Interviewer: The starting design is a nanobody against a hemerythrin-like domain-containing protein from Peptoclostridium.

The target is: MLIWKDSYSVGVEAIDKQHKVLFEIGNDIASAMKSDKDDKYDDIMYMLEELIDYTEYHFSFEEEMLEKNGLPLSDKHLEQHRFFIDKLTEKKSDEIDESQGETLNELFGFVTDWIVTHILSTDKEYQAPLNGKGVF

The starting nanobody is: QVQLVETGGGLVQPGGSLRLSCTASGFSLSDYLMTWYRQAPGKQRELVAVISRRGRFINYTDSVRGRFTISRDNTKNMVYLQMNSLKPEDTAVYYCNVIRLKSWGQGTQVTVSS

Folding the sequences together gives this model.
Amino acid sequence: MLIWKDSYSVGVEAIDKQHKVLFEIGNDIASAMKSDKDDKYDDIMYMLEELIDYTEYHFSFEEEMLEKNGLPLSDKHLEQHRFFIDKLTEKKSDEIDESQGETLNELFGFVTDWIVTHILSTDKEYQAPLNGKGVF
Amino acid sequence: QVQLVETGGGLVQPGGSLRLSCTASGFSLSDYLMTWYRQAPGKQRELVAVISRRGRFINYTDSVRGRFTISRDNTKNMVYLQMNSLKPEDTAVYYCNVIRLKSWGQGTQVTVSS
């Protein structure tokens, strides 16, 4: 379960809203994984599609905002974004089902750890520079 | 080969409406999030609207929220932008885009002038 804390804010309203949506999708997946429904894995794979799409939008939004303000991400940072999207897309295409429940738990752990780590280390670095450019 | 073709642009008076269409060929839209961008003369390209592959996530830039509606028809391999209450500030070339494929169409001109 991902719980939003005010300390996660990066001081930019549009980015904070998008981070909260990522948490919401992650929590929906966690709730679906606890379900006893027979079709829960289909629901979870659908939610992973939405997570991939939203994450792709979020990274593109971040990259564009920073670039337009003269603060483009480093090549290493851009590769981290691409790696995460590629990893999610690869795991989704492997067609996880109920016989692969342990693999799904590991993927979800990877996703949640990556999202929180990205917020706390990478996106935090841009708060002061963006606020200095008048972006809040 | 991946292609996106935008149509539906034109000259319209302020307050008018246009519907843009984007036709995809060479790939299936059903696997991709789709966007509309626009670029006014002398300005950087800006995001206008986004729609997820199943249509559950939709978002707009603030200047068009409440006036523009993005939609998609995956069975026809098309995405649309309905533009209502058009303003001179909406004058631009409009492009559809698939971010993951870095694929752009040629664009369609929208001109809002009295």
């Amino acid at each position: 379960m991902l719980i939003w804390k005010d300390s996660y804010s990066v001081g930019v309203e549009a980015i904070d809203k998008q981070h909260k949506v990522l948490f919401e999708i992650g929590n929906d997946i966690a709730s679906a994984m606890k379900s006893d429904k027979d079709d829960k894995y289909d629901d979870i794979m659908y939610m992973l599609e939405e997570l991939i799409d939203y994450t792709e939008y979020h990274f593109s939004f971040e990259e564009e905002m920073l670039e337009k303000n003269g603060l483009p991400l480093s090549d290493k940072h851009l590769e981290q974004h691409r790696f995460f999207i590629d990893k999610l897309t690869e795991k989704k295409s492997d067609e996880i089902d109920e016989s692969q429940g342990e693999t799904l738990n590991e993927l979800f752990g990877f996703v949640t750890d990556w999202i929180v780590t990205h917020i706390l280390s990478t996106d935090k670095e841009y708060q002061a520079p963006l606020n200095g450019k008048g972006v809040f | 080969q991946v292609q996106l073709v935008e149509t539906g642009g034109g000259l319209v008076q302020p307050g008018g409406s246009l519907r843009l269409s984007c036709t995809a060929s060479g790939f299936s839209l059903s696997d991709y999030l789709m966007t509309w961008y626009r670029q006014a003369p002398g300005k950087q390209r800006e995001l206008v609207a986004v729609i997820s592959r199943r249509g559950r996530f939709i978002n707009y830039t603030d200047s068009v929220r409440g006036r523009f509606t993005i939609s998609r028809d995956n069975t026809k391999n098309m995405v649309y932008l309905q533009m209502n209450s058009l303003k001179p500030e909406d004058t631009a070339v409009y492009y559809c885009n698939v971010i993951r494929l870095k694929s752009w169409g040629q664009g369609t001109q929208v001109t809002v002038s009295s």

How does it sit?

Designer: It lies against a helical surface rich in acidic residues and tyrosines. Every structure and binding effect here is a computer prediction, not a measurement. Numbering runs sequentially along each chain, without an antibody scheme.

The binder's Arg53 and Arg54 in CDR2 and Arg100 in CDR3 form salt bridges with the target's Asp53, Glu49 and Glu56, respectively. Its Val50 and Phe57 rest against target Tyr57, while its framework reaches target Lys68.

Interviewer: Take R53W+N59Y in CDR2. Binder Arg53 contacts target Glu49 and Asp53, and binder Asn59 hydrogen-bonds to target Tyr57. Would this variant be predicted to hold on more firmly?

Designer: No, far less firmly. No reliable pose emerges. Two bulky rings may be hard to accommodate, but the substitutions come together, so neither can be blamed alone.

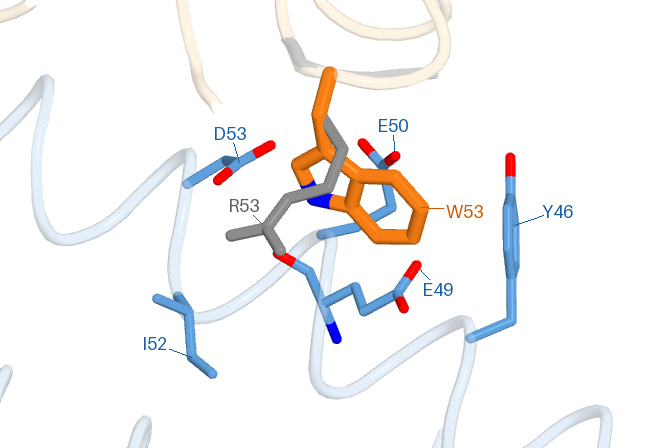
R53W is overlaid on the earlier pose near target Glu49 and Asp53, with the old side chain gray, the new one orange and target residues blue. Throughout, dashed lines are the polar contacts of just the one model drawn; the discussion ignores those that don't recur across predictions.

Interviewer: L33Y changes a CDR1 leucine that rests on target Asp53. Is it correct to say it outperforms the starting design in predicted binding?

Designer: No, it underperforms badly. The model cannot place it with confidence. Tyrosine may be too large for the space leucine occupies.

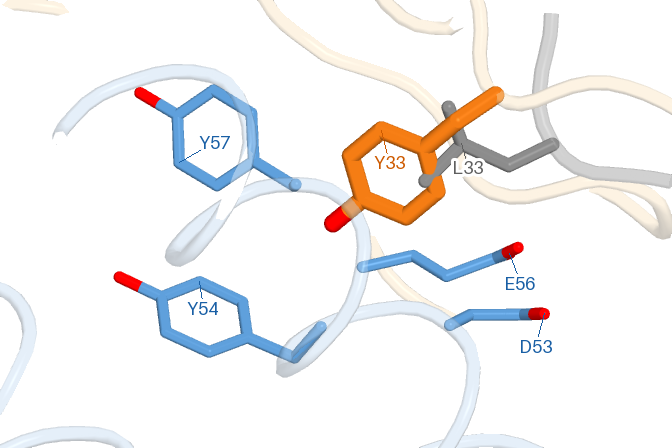
L33Y is shown with target Asp53, Tyr54, Glu56 and Tyr57.

Interviewer: Ser52 in CDR2 also lies against target Asp53. I'm curious whether S52R leaves the target more firmly bound in the model.

Designer: No, much less firmly, and without a convincing pose. Arginine looks attractive beside an acidic surface, but its long, charged side chain may not fit this spot.

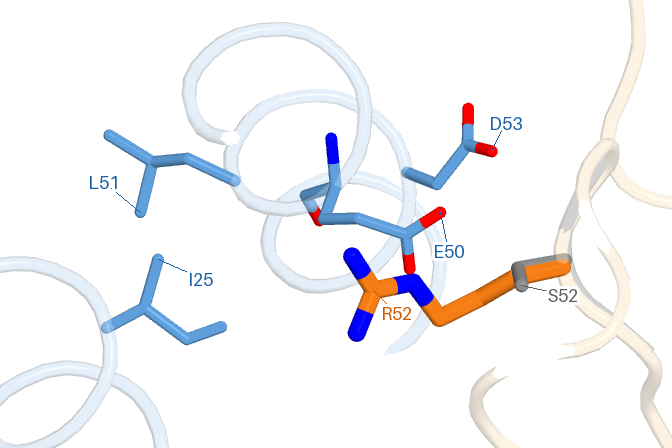
S52R is overlaid on the earlier pose near target Ile25, Glu50 and Asp53.

Interviewer: R53Y replaces the binder arginine that touches target Glu49 and forms both a salt bridge and a backbone hydrogen bond with target Asp53. Would the predicted grip be firmer?

Designer: No, about as firm as before. The pose shifts, and the new tyrosine meets target Glu50 and hydrogen-bonds to the backbone of target Tyr46. Binder Arg54 loses its salt bridge to target Glu49, while binder Arg56 gains one to target Asp28. Gains and losses seem to cancel, so the starting design remains the current lead.

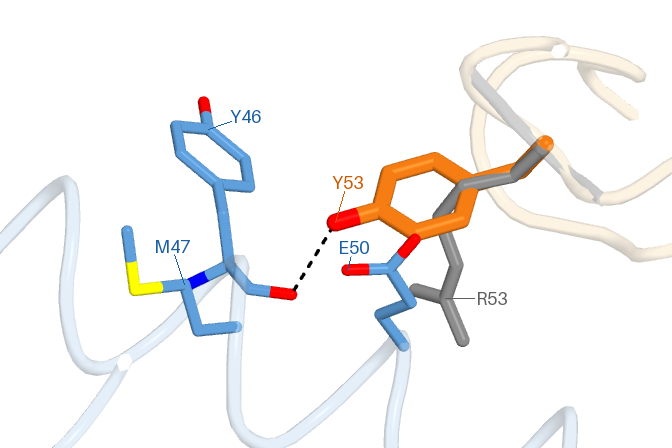
R53Y is shown near target Tyr46, Met47 and Glu50, with the old binder overlaid on the new pose.

Interviewer: S52L+R53Q changes two CDR2 neighbors that both contact target Asp53. Does it outperform the current lead in the predictions?

Designer: It does, and it becomes the current lead. In a shifted pose, binder Leu52 packs against target Tyr54, and binder Gln53 lies on target Tyr46 and Glu50 while hydrogen-bonding to Asp53. Binder Ser30 and Leu33 gain backbone hydrogen bonds to target Tyr46 and Asp53, respectively, although binder Phe57 leaves target Tyr54 and Tyr57. The new packing and hydrogen bonds plausibly outweigh the lost salt bridges to target Glu49 and Asp53, with credit going to the pair.

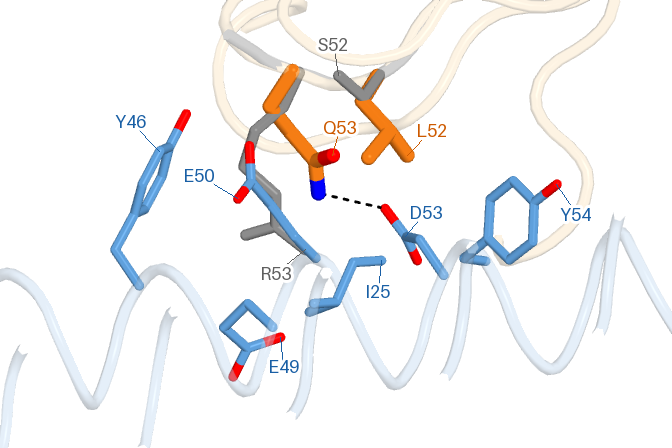
S52L+R53Q is shown near target Tyr46, Glu50, Asp53 and Tyr54, with the old binder overlaid on the new pose.

Interviewer: Q53D+R56F replaces that glutamine along with CDR2's Arg56, which now touches target Met47 and forms salt bridges with target Asp28 and Glu50. Does it leave the target more firmly bound in the model?

Designer: No, far less firmly. There is no dependable pose. Adding a negative charge and removing a positive one beside acidic residues are both plausible causes, and this variant cannot separate them.

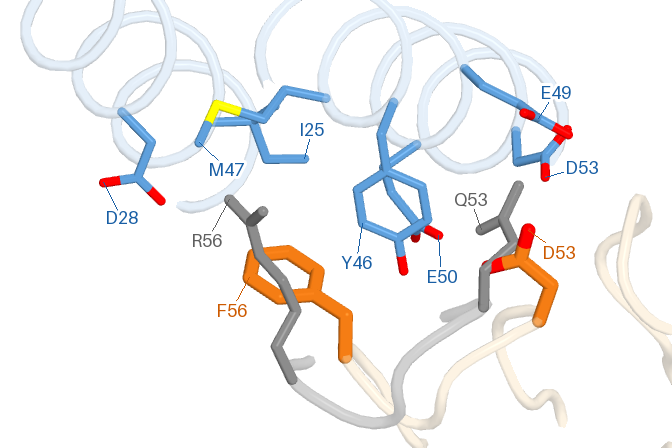
Q53D+R56F is shown with target Asp28, Met47, Glu50 and Asp53.

Interviewer: Binder Leu33 now nestles against target Asp53, Tyr54 and Tyr57, keeping its backbone hydrogen bond to Asp53. Would L33I be expected to hold more firmly?

Designer: No, much less firmly. The model finds no pose it trusts. Isoleucine matches leucine in size but branches closer to the backbone, which suggests that shape matters here as well as hydrophobicity.

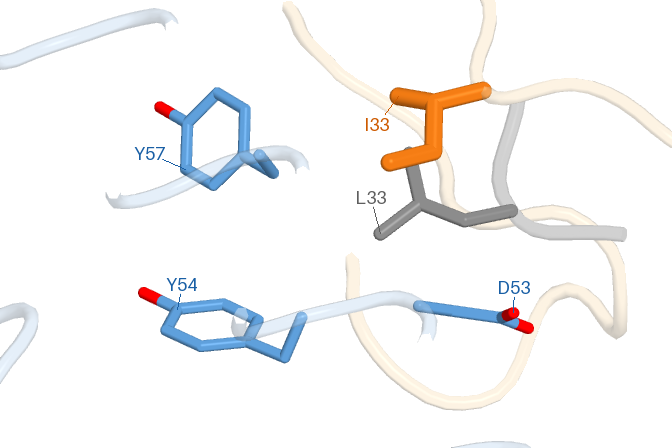
L33I is shown with target Asp53, Tyr54 and Tyr57.

Interviewer: Next door in CDR1, Tyr32 only grazes target Asp53. Is Y32D predicted to outperform the current lead?

Designer: No, it falls far short. The new aspartate sits close to target Asp53, and repulsion between them probably contributes. A new contact between binder Ile99 and that same target residue does not compensate.

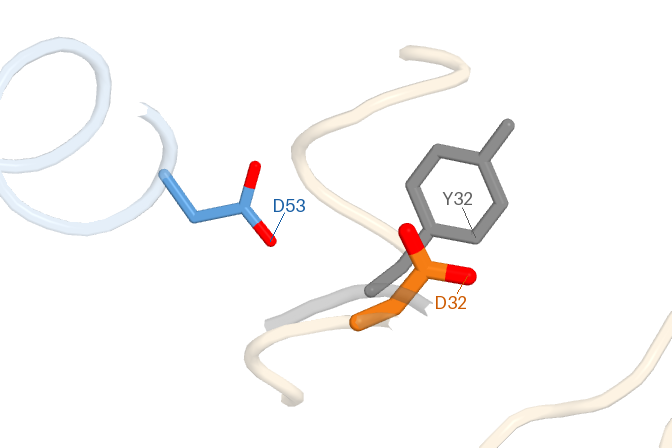
Y32D is shown beside target Asp53.

Interviewer: Consider D31E+R54I. CDR1's Asp31 just brushes target Asp53, while CDR2's Arg54 rests on target Tyr46 and pairs with Glu50. Is the modelled binding firmer?

Designer: No, less firm. Binder Glu31 remains peripheral, and binder Ile54 keeps the tyrosine contact but cannot form the salt bridge. That loss is the likelier cause, though it is not isolated.

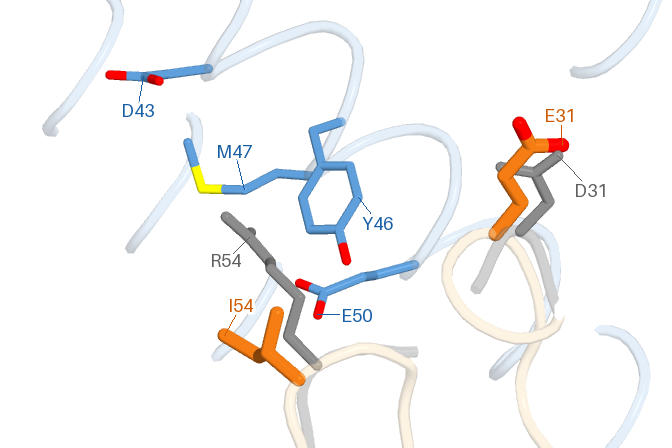
D31E+R54I is shown with target Asp43, Tyr46, Met47 and Glu50.

Interviewer: L33Q+L52H replaces two binder leucines that both touch target Tyr54, with Leu33 also contacting target Asp53 and Tyr57. Would the predicted hold be tighter?

Designer: No, far looser. No credible pose is found. More polar side chains may suit this aromatic patch poorly, though either substitution could be responsible.

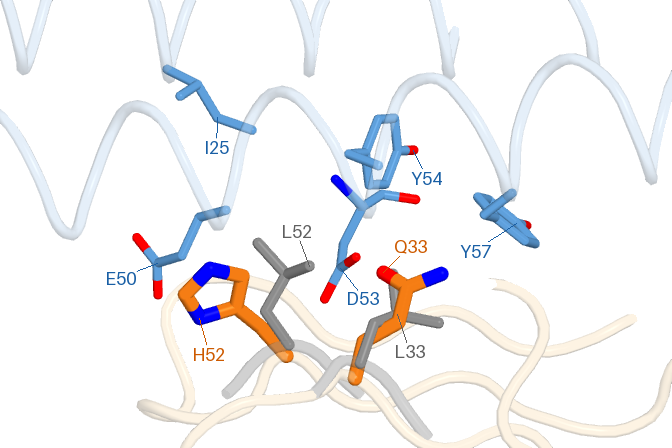
L33Q+L52H is overlaid on the earlier pose near target Asp53, Tyr54 and Tyr57.

Interviewer: L33V changes only the leucine against target Asp53, Tyr54 and Tyr57. Does it beat the current lead in predicted binding?

Designer: No, it does far worse, again without a trustworthy pose. Valine is shorter and branches early, like isoleucine. With larger, equal-sized and smaller replacements all failing, the site seems to need leucine's particular shape.

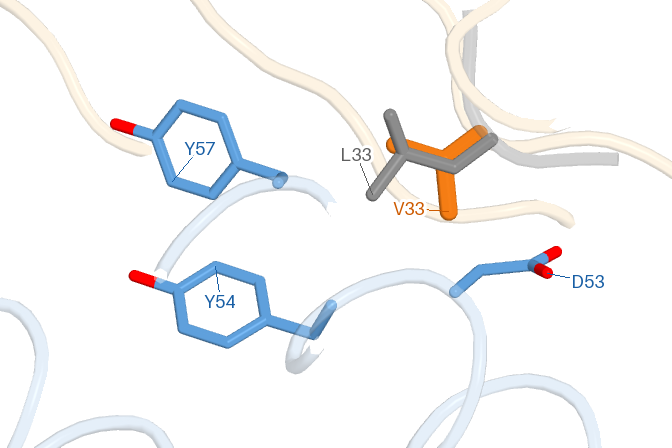
L33V is shown with target Asp53, Tyr54 and Tyr57.

Interviewer: I'm curious about Y32Q, at the binder tyrosine that skims target Asp53. Does the model have it binding more firmly?

Designer: No, less firmly, though the drop is smaller than with aspartate. Glutamine makes similarly marginal contact, so the contacts don't explain the loss. The ring may help support the binder's own loop.

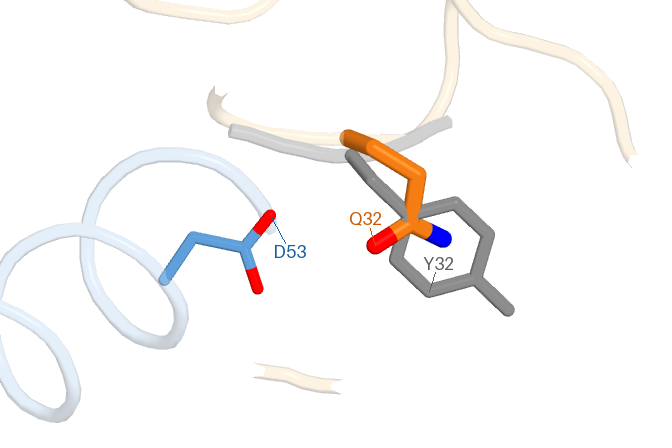
Y32Q is shown beside target Asp53.

Interviewer: In the current lead, CDR2's Asn59 makes only glancing contact with target Tyr57. Would N59D be predicted to hold on more firmly?

Designer: Yes, more firmly, and it is carried forward. The aspartate forms a salt bridge with target Lys17. It is nearly the same size as asparagine, so the gain probably comes from placing a charge near an opposite one.

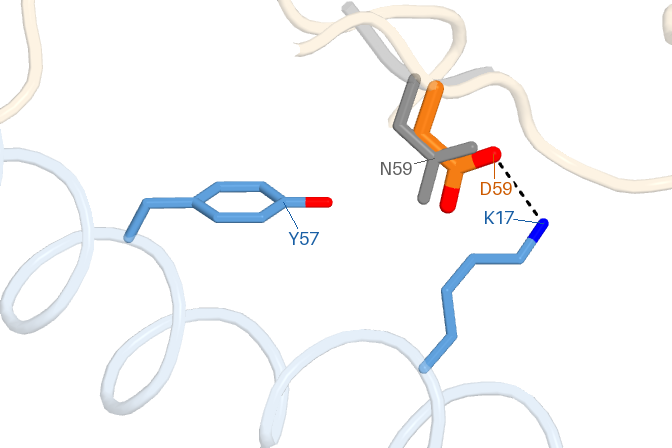
N59D is shown with target Lys17 and Tyr57.

Interviewer: Ile99 in CDR3 leans on target Tyr57. Is it correct to say I99P outperforms this new lead in the model?

Designer: No, it underperforms. Proline keeps no consistent contact with the target. Contacts appear elsewhere, including binder Thr35 against target Tyr57, but apparently cannot replace the isoleucine's packing. Proline may also constrain the loop.

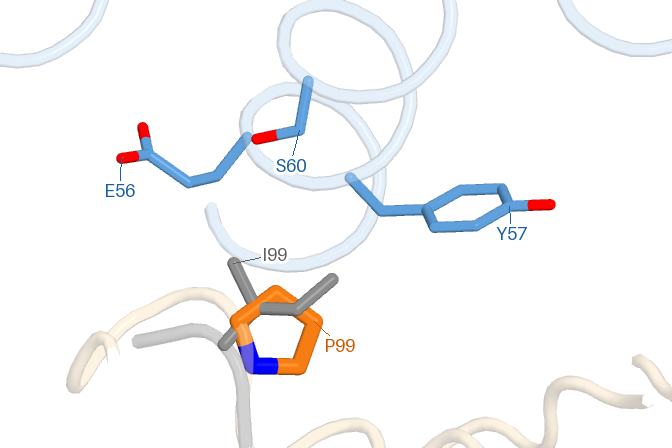
I99P is shown with target Glu56, Tyr57 and Ser60.

Interviewer: Binder Leu52 sits against target Glu50 and Tyr54. Does L52F leave the target more firmly bound in the predictions?

Designer: No, less firmly. Phenylalanine keeps both contacts and also reaches target Ile25, so the contacts alone don't account for the drop. A rigid ring may fit less comfortably than leucine, even while touching more.

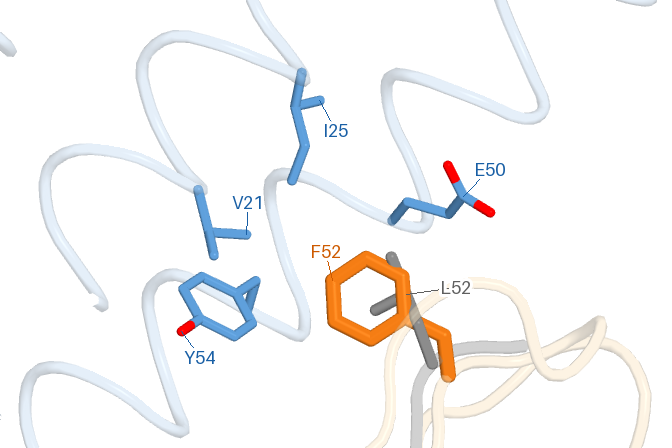
L52F is shown with target Val21, Ile25, Glu50 and Tyr54.

Interviewer: Val50 in CDR2 rests on target Tyr57. Would V50M be expected to give a firmer hold?

Designer: Yes, and it becomes the current lead. Methionine contacts both target Tyr54 and Tyr57, probably because its longer, flexible chain can settle against the two rings. In the framework, binder Glu46 also gains a salt bridge to target Lys68, and binder Leu47 a backbone hydrogen bond to target Glu64.

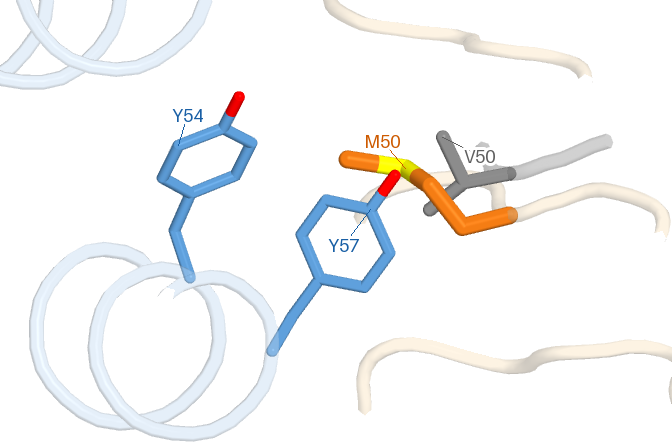
V50M is shown with target Tyr54 and Tyr57.

Interviewer: L52G removes the binder side chain lying against target Glu50 and Tyr54. Is it predicted to outperform the current lead?

Designer: No, it underperforms by a wide margin. Glycine scarcely reaches target Glu50 and loses Tyr54. The two new framework contacts disappear, as does binder Ser30's hydrogen bond to target Tyr46. This suggests that the leucine helps seat the whole interface.

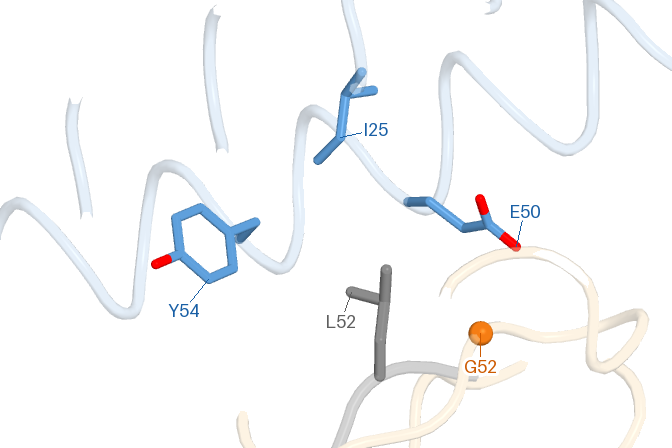
L52G is shown with target Ile25, Glu50 and Tyr54.

Interviewer: Which design comes out best overall?

Designer: The one carrying V50M+S52L+R53Q+N59D. It has a confidently modelled interface and is predicted to bind far better than the start.

Its sequence is: QVQLVETGGGLVQPGGSLRLSCTASGFSLSDYLMTWYRQAPGKQRELVAMILQRGRFIDYTDSVRGRFTISRDNTKNMVYLQMNSLKPEDTAVYYCNVIRLKSWGQGTQVTVSS

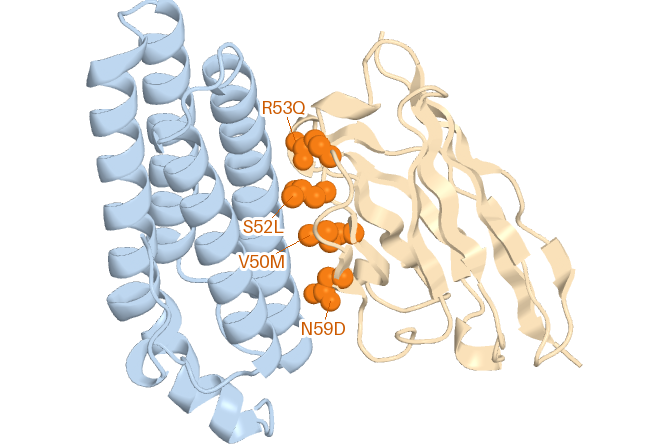
The final complex is shown with the target pale blue, the binder pale orange and the side chains that differ from the start as orange spheres.

Interviewer: What does this target want from a binder?

Designer: The predictions favor well-fitted hydrophobic side chains around target Tyr54 and Tyr57: leucine at binder positions 33 and 52, methionine at 50 and isoleucine at 99. Binder Leu47 extends that packing to target Phe61, and binder Phe57 covers target Val21, Glu24 and Ile25.

Around that patch, they favor polar partners for the target's charges. Binder Gln53 hydrogen-bonds to target Asp53. Binder Arg54 pairs with target Glu50, binder Arg56 with target Glu24 and Asp28, and binder Arg100 with target Glu49 and Asp53. Acidic residues suit the target's lysines, as with binder Glu46 beside target Lys68. Aspartate is also favored at binder position 59, although its salt bridge to target Lys17 is not evident in the final model, where binder Arg65 brings a like charge near that lysine.

The predictions argue against reshaping binder Leu33, putting glycine, phenylalanine or arginine at 52, placing proline at 99, or adding negative charge beside target Asp53. They also favor keeping binder Tyr32, however little of the target it touches.